# Recognition of the putative N-acetyltransferase YafP by a nanobody

The target is YafP, a putative N-acetyltransferase from Lactobacillus brevis KB290.

Target sequence: MRLKTYEAKDLFDAYQLFRETVQKVNSHDYSPAQITAWLGPDTPAVQAKWQATLLDHQTYTAWQDDELVGFADMTSTGYLDRLYVSADHQGEGIGRELVTALEQAIPVSQYETAASITARPFFMAQGYQVIKQNTVVRDSVAMANFSMVKKANK

Starting nanobody: QVQLVESGGGVVQPGRSLRLSCAASGSVSRIRRMGWYRQAPGKQRELVASISIGDGNTNYADSVKGRFTISRDNSKNTMYLQMNSLKPEDTAVYYCYALVRSPVPSPFGGYELYWGQGTQVTVSS

Predicted complex (target, then binder):
Amino acid sequence: MRLKTYEAKDLFDAYQLFRETVQKVNSHDYSPAQITAWLGPDTPAVQAKWQATLLDHQTYTAWQDDELVGFADMTSTGYLDRLYVSADHQGEGIGRELVTALEQAIPVSQYETAASITARPFFMAQGYQVIKQNTVVRDSVAMANFSMVKKANK
Amino acid sequence: QVQLVESGGGVVQPGRSLRLSCAASGSVSRIRRMGWYRQAPGKQRELVASISIGDGNTNYADSVKGRFTISRDNSKNTMYLQMNSLKPEDTAVYYCYALVRSPVPSPFGGYELYWGQGTQVTVSS
């Protein structure tokens, strides 16, 4: 498994991995309506916004041979925006390596994220603590996530 | 709100150059990244080039690397695309875009993507 910096040509693989992971993994903790609302429509406009934000953030991709198996991104202020690991490669330490690389690349005093029900135990294992449970509404569908923070050492 | 106005399109012969401009107005202080997409007849819109407003990092489609250069004049909130060695396959409507951070406070933030109305570039003999 090899980490690389995201490149514009990776968009299709990253976006498809996102959609597949939410459908296969997050569906264990969210209803079909919540999954549909989370994914939203797969349109060129949505993919253009993904491209723009992935290029604006620090984004790492994880590869096994030529297969994209994970990616994650973080803003310059230390907000971890996305973390997705292939449904076929869960439990292999890919998420930990991605988060570690992002935190090393962006040294800030406090890291933040909004973790899904599915991801909450993973982020707790990385040293994040829940500070708030949220209800997020998308397309009139409510779903839970958790604001989490991790204080970095001086 | 951000408004984007493109200019500089036209009809040129293969091998010639054009320079596109995109002037941004409105909530320009929240712009994070600007760039160009293009759409040829019967094809989907594709990324051509983009530039980060903060650090100036650029990205290019493989099909334009070495021929196109994106740049920005910070004092005028204007982005440019210098297109050299133009080929017939560069014929498309070129759209300026801007990635803008949402003004509404949120612990998780948000972004919006704004588009210009497009400018036609036609490369033909």

The site centres on a helical stretch of the target that presents A48, K49, Q51, A52, T53, L55 and D56, followed by H57 in a loop. Target A8, T75 and S76 complete it. Numbering is sequential along each chain and follows no antibody scheme. All structures and outcomes here are model predictions, untested by experiment.

## R33Y/N59V

Once R33Y/N59V is introduced, the nanobody is predicted to bind far more weakly than the starting design. Binder R33 in CDR1 and N59 in CDR2 both lie against target L55, and R33 also hydrogen-bonds to its backbone. The mutant has no reliable binding pose. Disruption around L55 is a plausible cause, though the two replacements cannot be judged separately.

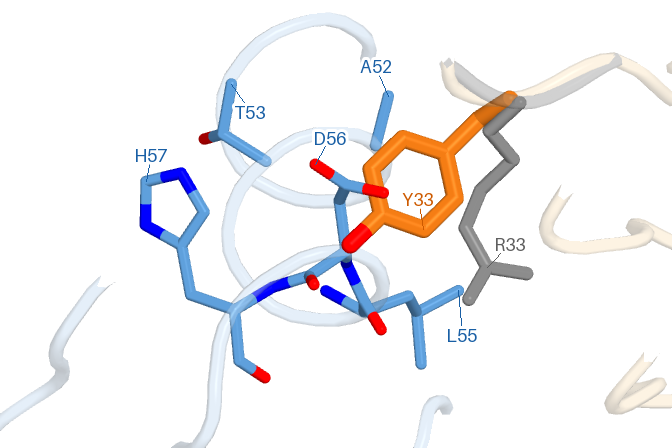
R33Y laid onto the earlier pose, with the old side chain gray, the new one orange and target residues, including L55 and D56, blue. Each close-up shows one of several predicted models, with close polar atoms joined by dashes; the text follows the consensus of the predictions, so the two can differ.

## F108L

In the F108L mutant, the modelled interaction is roughly preserved. Binder F108 in CDR3 touches target Y79 and S147. The smaller leucine keeps only Y79, and binder L113 loses contact with target K49. The aromatic ring appears dispensable, but the replacement is not kept.

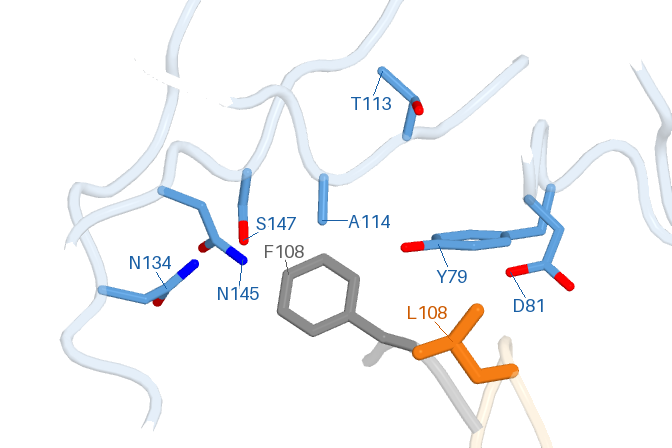
F108L among target residues including Y79 and S147.

## S52K

Predicted affinity for the S52K mutant goes down. Binder S52 in CDR2 has no stable target contact, whereas lysine hydrogen-bonds to the backbone of target D56. That bond may not repay the cost of desolvating and ordering a long, charged side chain.

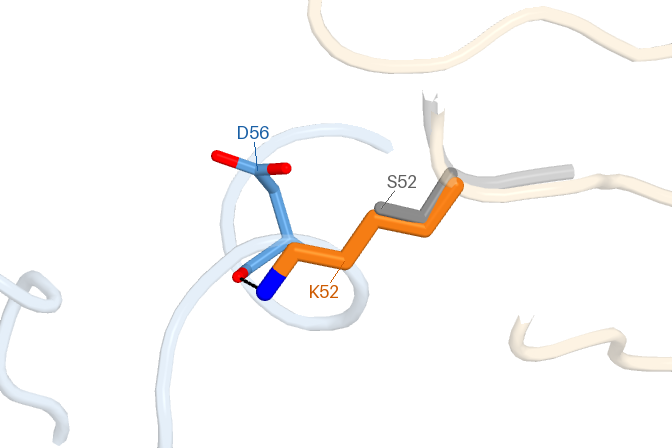
S52K beside target D56.

## P103L

P103L is predicted to weaken binding. Neither residue at this CDR3 position holds a contact with the target, so contacts do not explain the loss. Proline restricts the backbone and may help shape the loop.

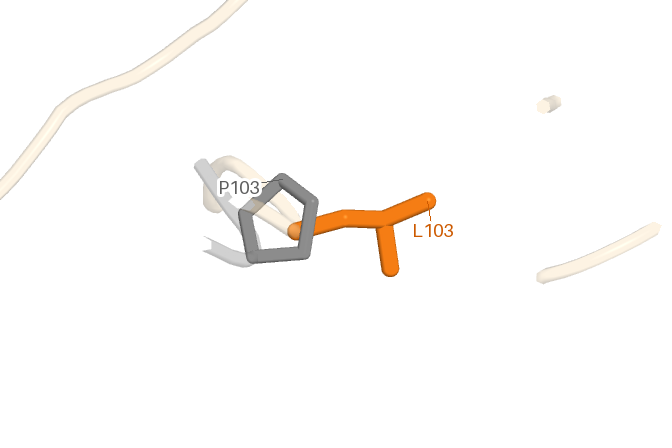
P103L, with no target residue close enough to draw.

## D55N/R101P

The likely effect of D55N/R101P is that predicted binding gets weaker. Binder positions 55 in CDR2 and 101 in CDR3 lack stable target contacts before and after. Elsewhere, binder P107 gains contact with target A114, and binder F108 with target W38 and M143. This suggests an unhelpful rearrangement of CDR3, although neither replacement is isolated.

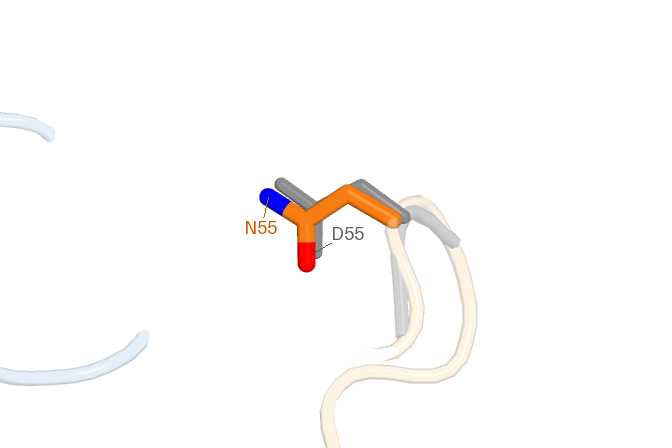
D55N, with no target residue near enough to show.

## Y111H/L113W

The model estimates that Y111H/L113W greatly diminishes binding. In CDR3, binder Y111 rests on target T53 and H57, hydrogen-bonds to H57 and makes a backbone hydrogen bond with K49. Binder L113 covers target A48 and K49. The mutant cannot be placed with confidence; histidine may fall short of tyrosine's reach, tryptophan may crowd the helix, or both.

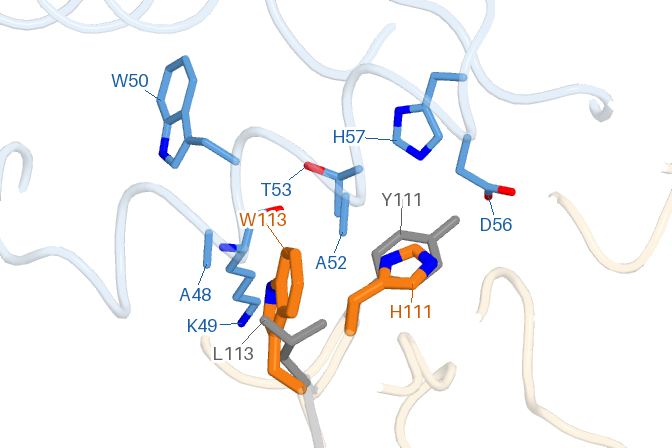
Y111H/L113W laid onto the earlier pose, near target A48, K49, T53 and H57.

## R32E/S102L

With R32E/S102L, the nanobody is expected to become a much weaker binder. Binder R32 in CDR1 packs against target D56 and forms a salt bridge with it, while S102 in CDR3 has no lasting target contact. No convincing complex emerges. Repulsion between glutamate and D56 is a reasonable inference, though two residues change together.

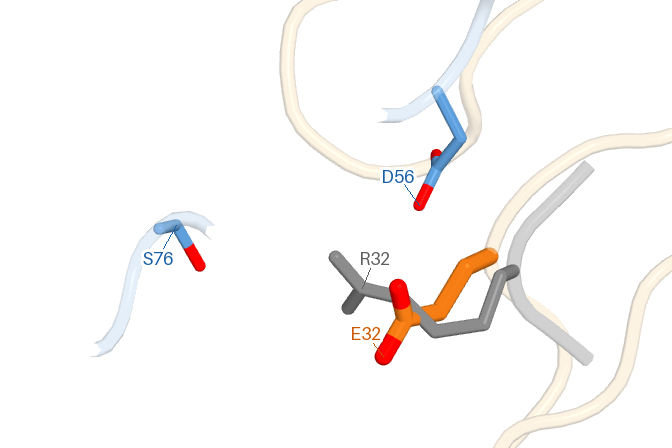
R32E with target D56 and S76.

## F108Y/L113M

In the F108Y/L113M mutant, the computed interaction is strengthened. Binder residue 108 trades target Y79 and S147 for V136 and R138. Binder M113 retains target A48 and K49 and adds A52, perhaps because unbranched methionine adapts well to a surface of small alanines. Either replacement could supply the gain, and both enter the best design so far.

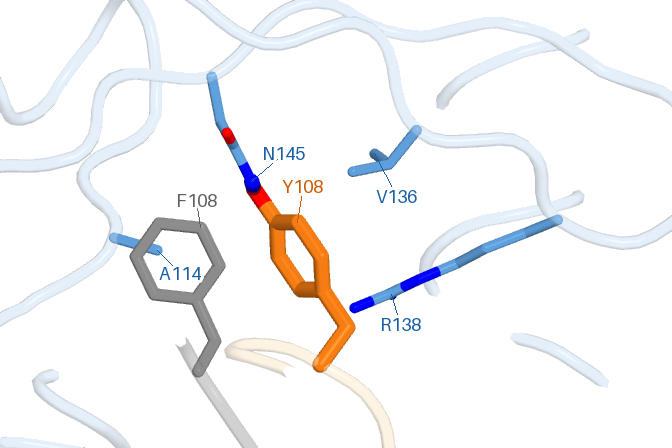
F108Y, with the old binder laid onto the new pose, near target V136 and R138.

## R33K

Predicted affinity for the R33K mutant falls sharply against the best design so far. Binder R33 packs against target L55 and bonds to its backbone; with lysine, no dependable pose is found. The charge is conserved, so arginine's reach and flat, hydrogen-bonding guanidinium group probably matter.

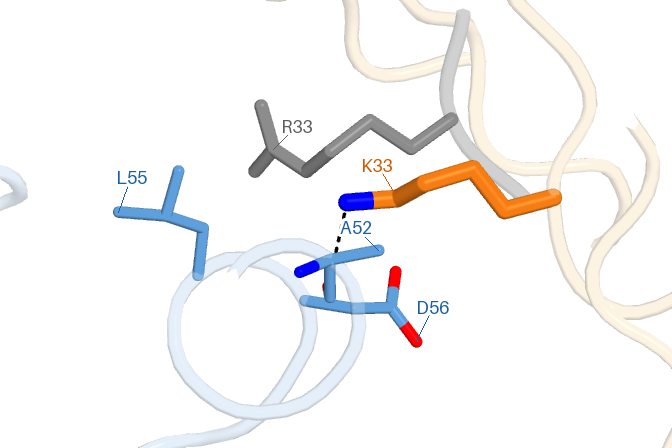
R33K with target A52, L55 and D56.

## S50A

In the calculations, S50A weakens binding. Binder S50 in CDR2 only grazes target L55, and alanine makes no persistent contact. So marginal a contact hardly explains the result; the hydroxyl may also help position neighbouring binder side chains.

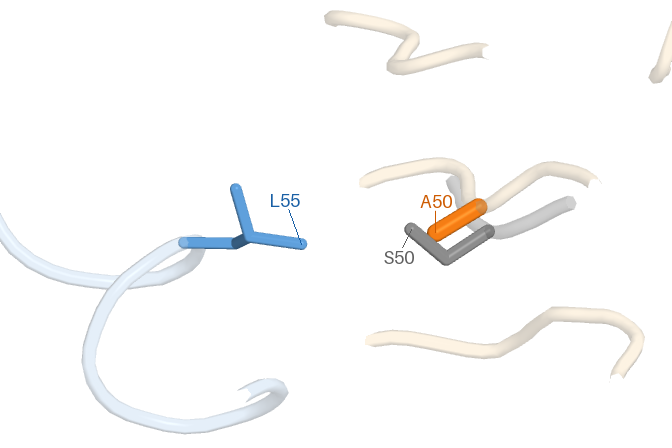
S50A beside target L55.

## S102L

The predicted effect of S102L is that binding gets stronger. Neither serine nor leucine at this CDR3 position steadily touches the target, so the benefit may be indirect, perhaps through loop conformation. S102L joins the best design so far. The result also points to R32E as the liability in R32E/S102L, although the backgrounds differ.

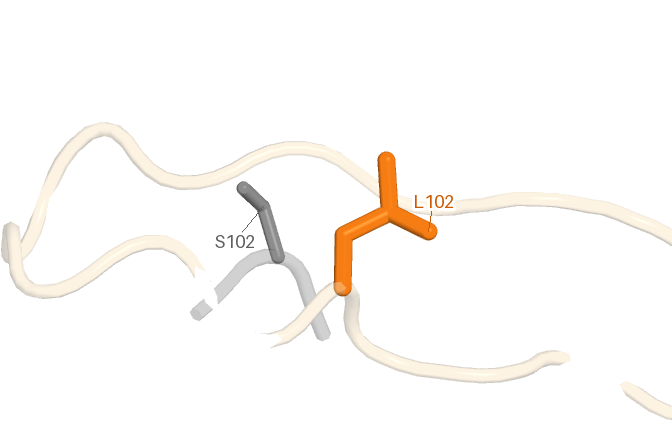
S102L, with no target residue within drawing range.

## M113F

By the model's estimate, M113F severely reduces binding. Binder M113 lies across target A48, K49 and A52, whereas the mutant finds no trustworthy pose. Leucine and methionine are both accommodated here, and both mutants with an aromatic residue fare badly, suggesting too little room for a rigid ring.

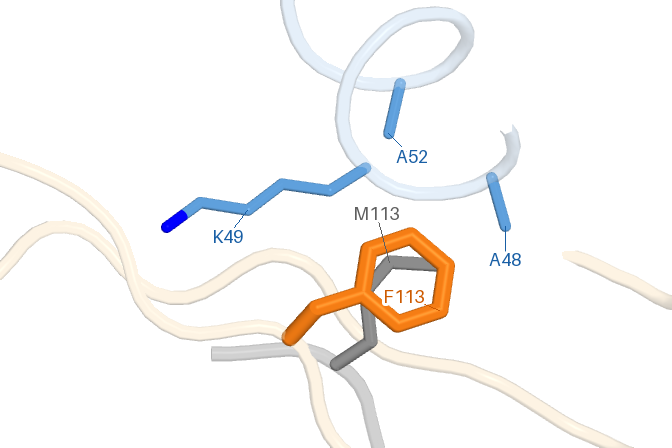
M113F with target A48, K49 and A52.

## R32Y/R33K

Once R32Y/R33K is introduced, predicted binding becomes far weaker. The binder loses the arginines that engage target D56 and L55, and its placement becomes uncertain. Tyrosine cannot form the salt bridge, but R33K alone already causes a large loss, so the contribution of R32Y is unknown.

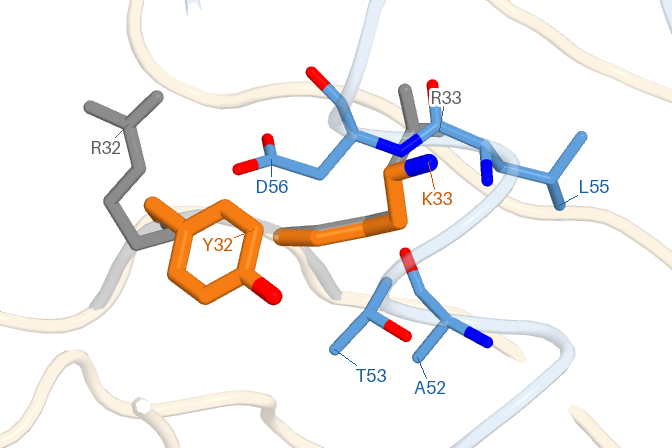
R32Y/R33K laid onto the earlier pose, near target A52, T53, L55 and D56.

## P107T

In the P107T mutant, the predicted interaction stays about the same. Binder P107 in CDR3 just brushes target Y79, and threonine packs against it. As with F108L, altered packing around Y79 seems to matter little. The best design so far keeps proline.

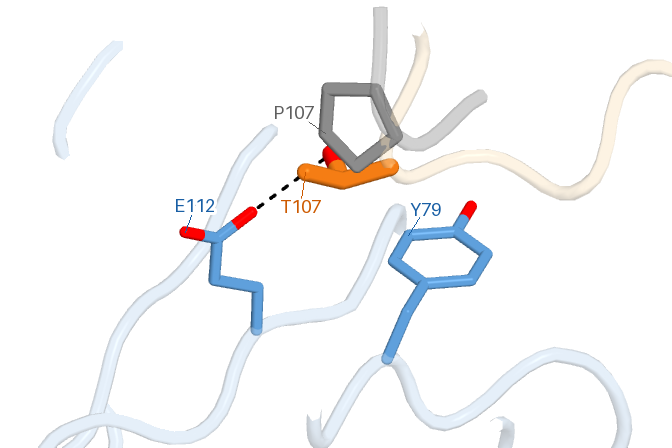
P107T with target Y79 and E112.

## N59L

Predicted affinity for the N59L mutant drops steeply. Binder N59 sits against target L55, but leucine yields no well-defined complex despite that hydrophobic partner. Together with the earlier mutant containing N59V, this suggests that asparagine's shape or polar amide is needed.

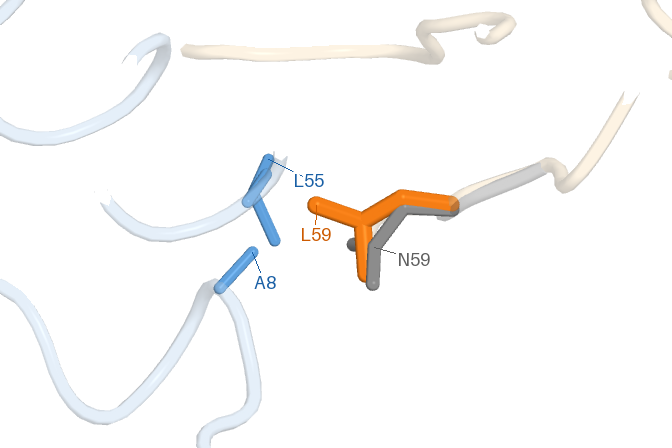
N59L laid onto the earlier pose, near target A8 and L55.

## R32K/Y97M

R32K/Y97M is predicted to weaken binding greatly. Beforehand, binder R32 forms its salt bridge with target D56, and binder Y97 in CDR3 lightly touches target A52. Afterwards, the pose is unresolved. Lysine may reproduce arginine's geometry poorly, but losing the tyrosine could also be responsible.

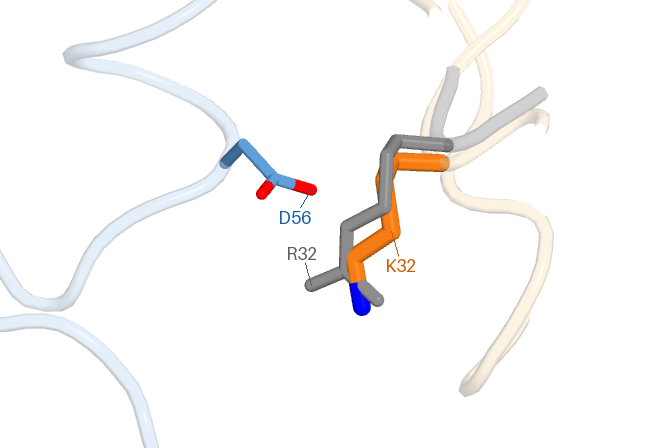
R32K beside target D56.

## D55N

The expected effect of D55N alone is that binding gets stronger, and the replacement is kept. Neither side chain at this CDR2 position makes a stable target contact. Removing a negative charge might ease longer-range repulsion from target D56, though no contact shows this. The earlier loss with D55N/R101P now seems more likely due to R101P, allowing for the changed background.

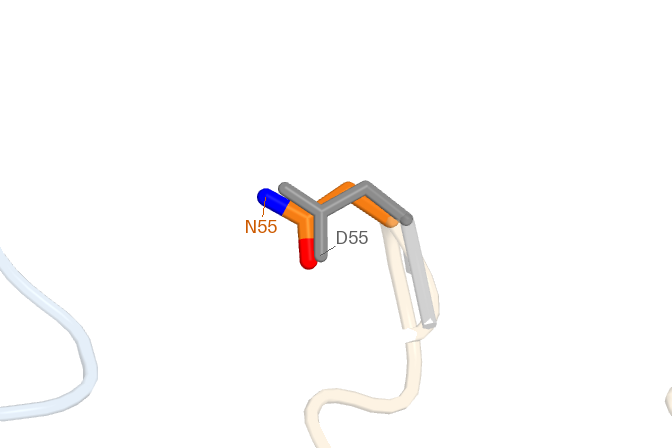
D55N, with no target residue close enough to appear.

## The final design

The best design overall carries D55N/S102L/F108Y/L113M. It is predicted to bind far better than the start, and its interface is modelled with confidence.

Final sequence: QVQLVESGGGVVQPGRSLRLSCAASGSVSRIRRMGWYRQAPGKQRELVASISIGNGNTNYADSVKGRFTISRDNSKNTMYLQMNSLKPEDTAVYYCYALVRLPVPSPYGGYEMYWGQGTQVTVSS

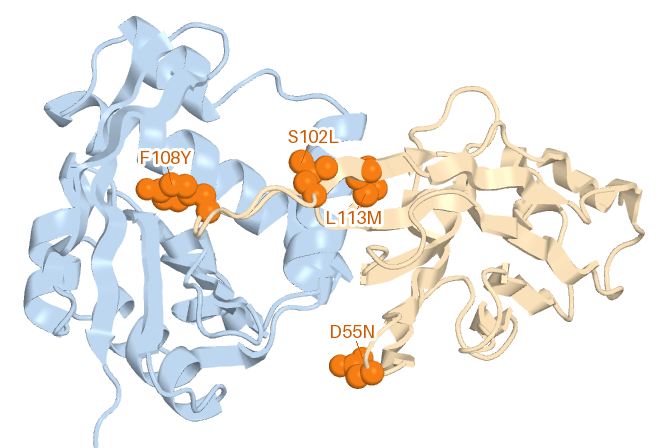
The whole final complex, with the target pale blue, the binder pale orange and side chains that differ from the start as orange spheres.

## What the target wants from a binder

Around target L55 and D56, the predictions favor two binder arginines: R32 for the salt bridge to D56, and R33 for the hydrogen bond to the L55 backbone. The small, polar binder N59 also packs against L55.

Along the helix, they favor hydrophobic and aromatic packing. Binder framework residues Y37 and W115 cover target A48, and binder L47 meets target Q51. From CDR3, Y97 meets target A52, L99 spans target A52, T53 and D56, and Y111 combines packing with hydrogen bonds to target K49 and H57. Binder position 113 suits a flexible, non-aromatic side chain such as methionine.

Away from the contacts, the predictions favor binder N55 and L102, and retaining S50, P103 and probably R101. Binder positions 107 and 108 appear more tolerant, and Y108 is not among the final interface contacts.

They argue against lysine at binder positions 33 and 52, an aliphatic residue at 59 and a ring at 113. Replacing binder R32 or Y111 also looks risky, though that evidence comes only from paired replacements.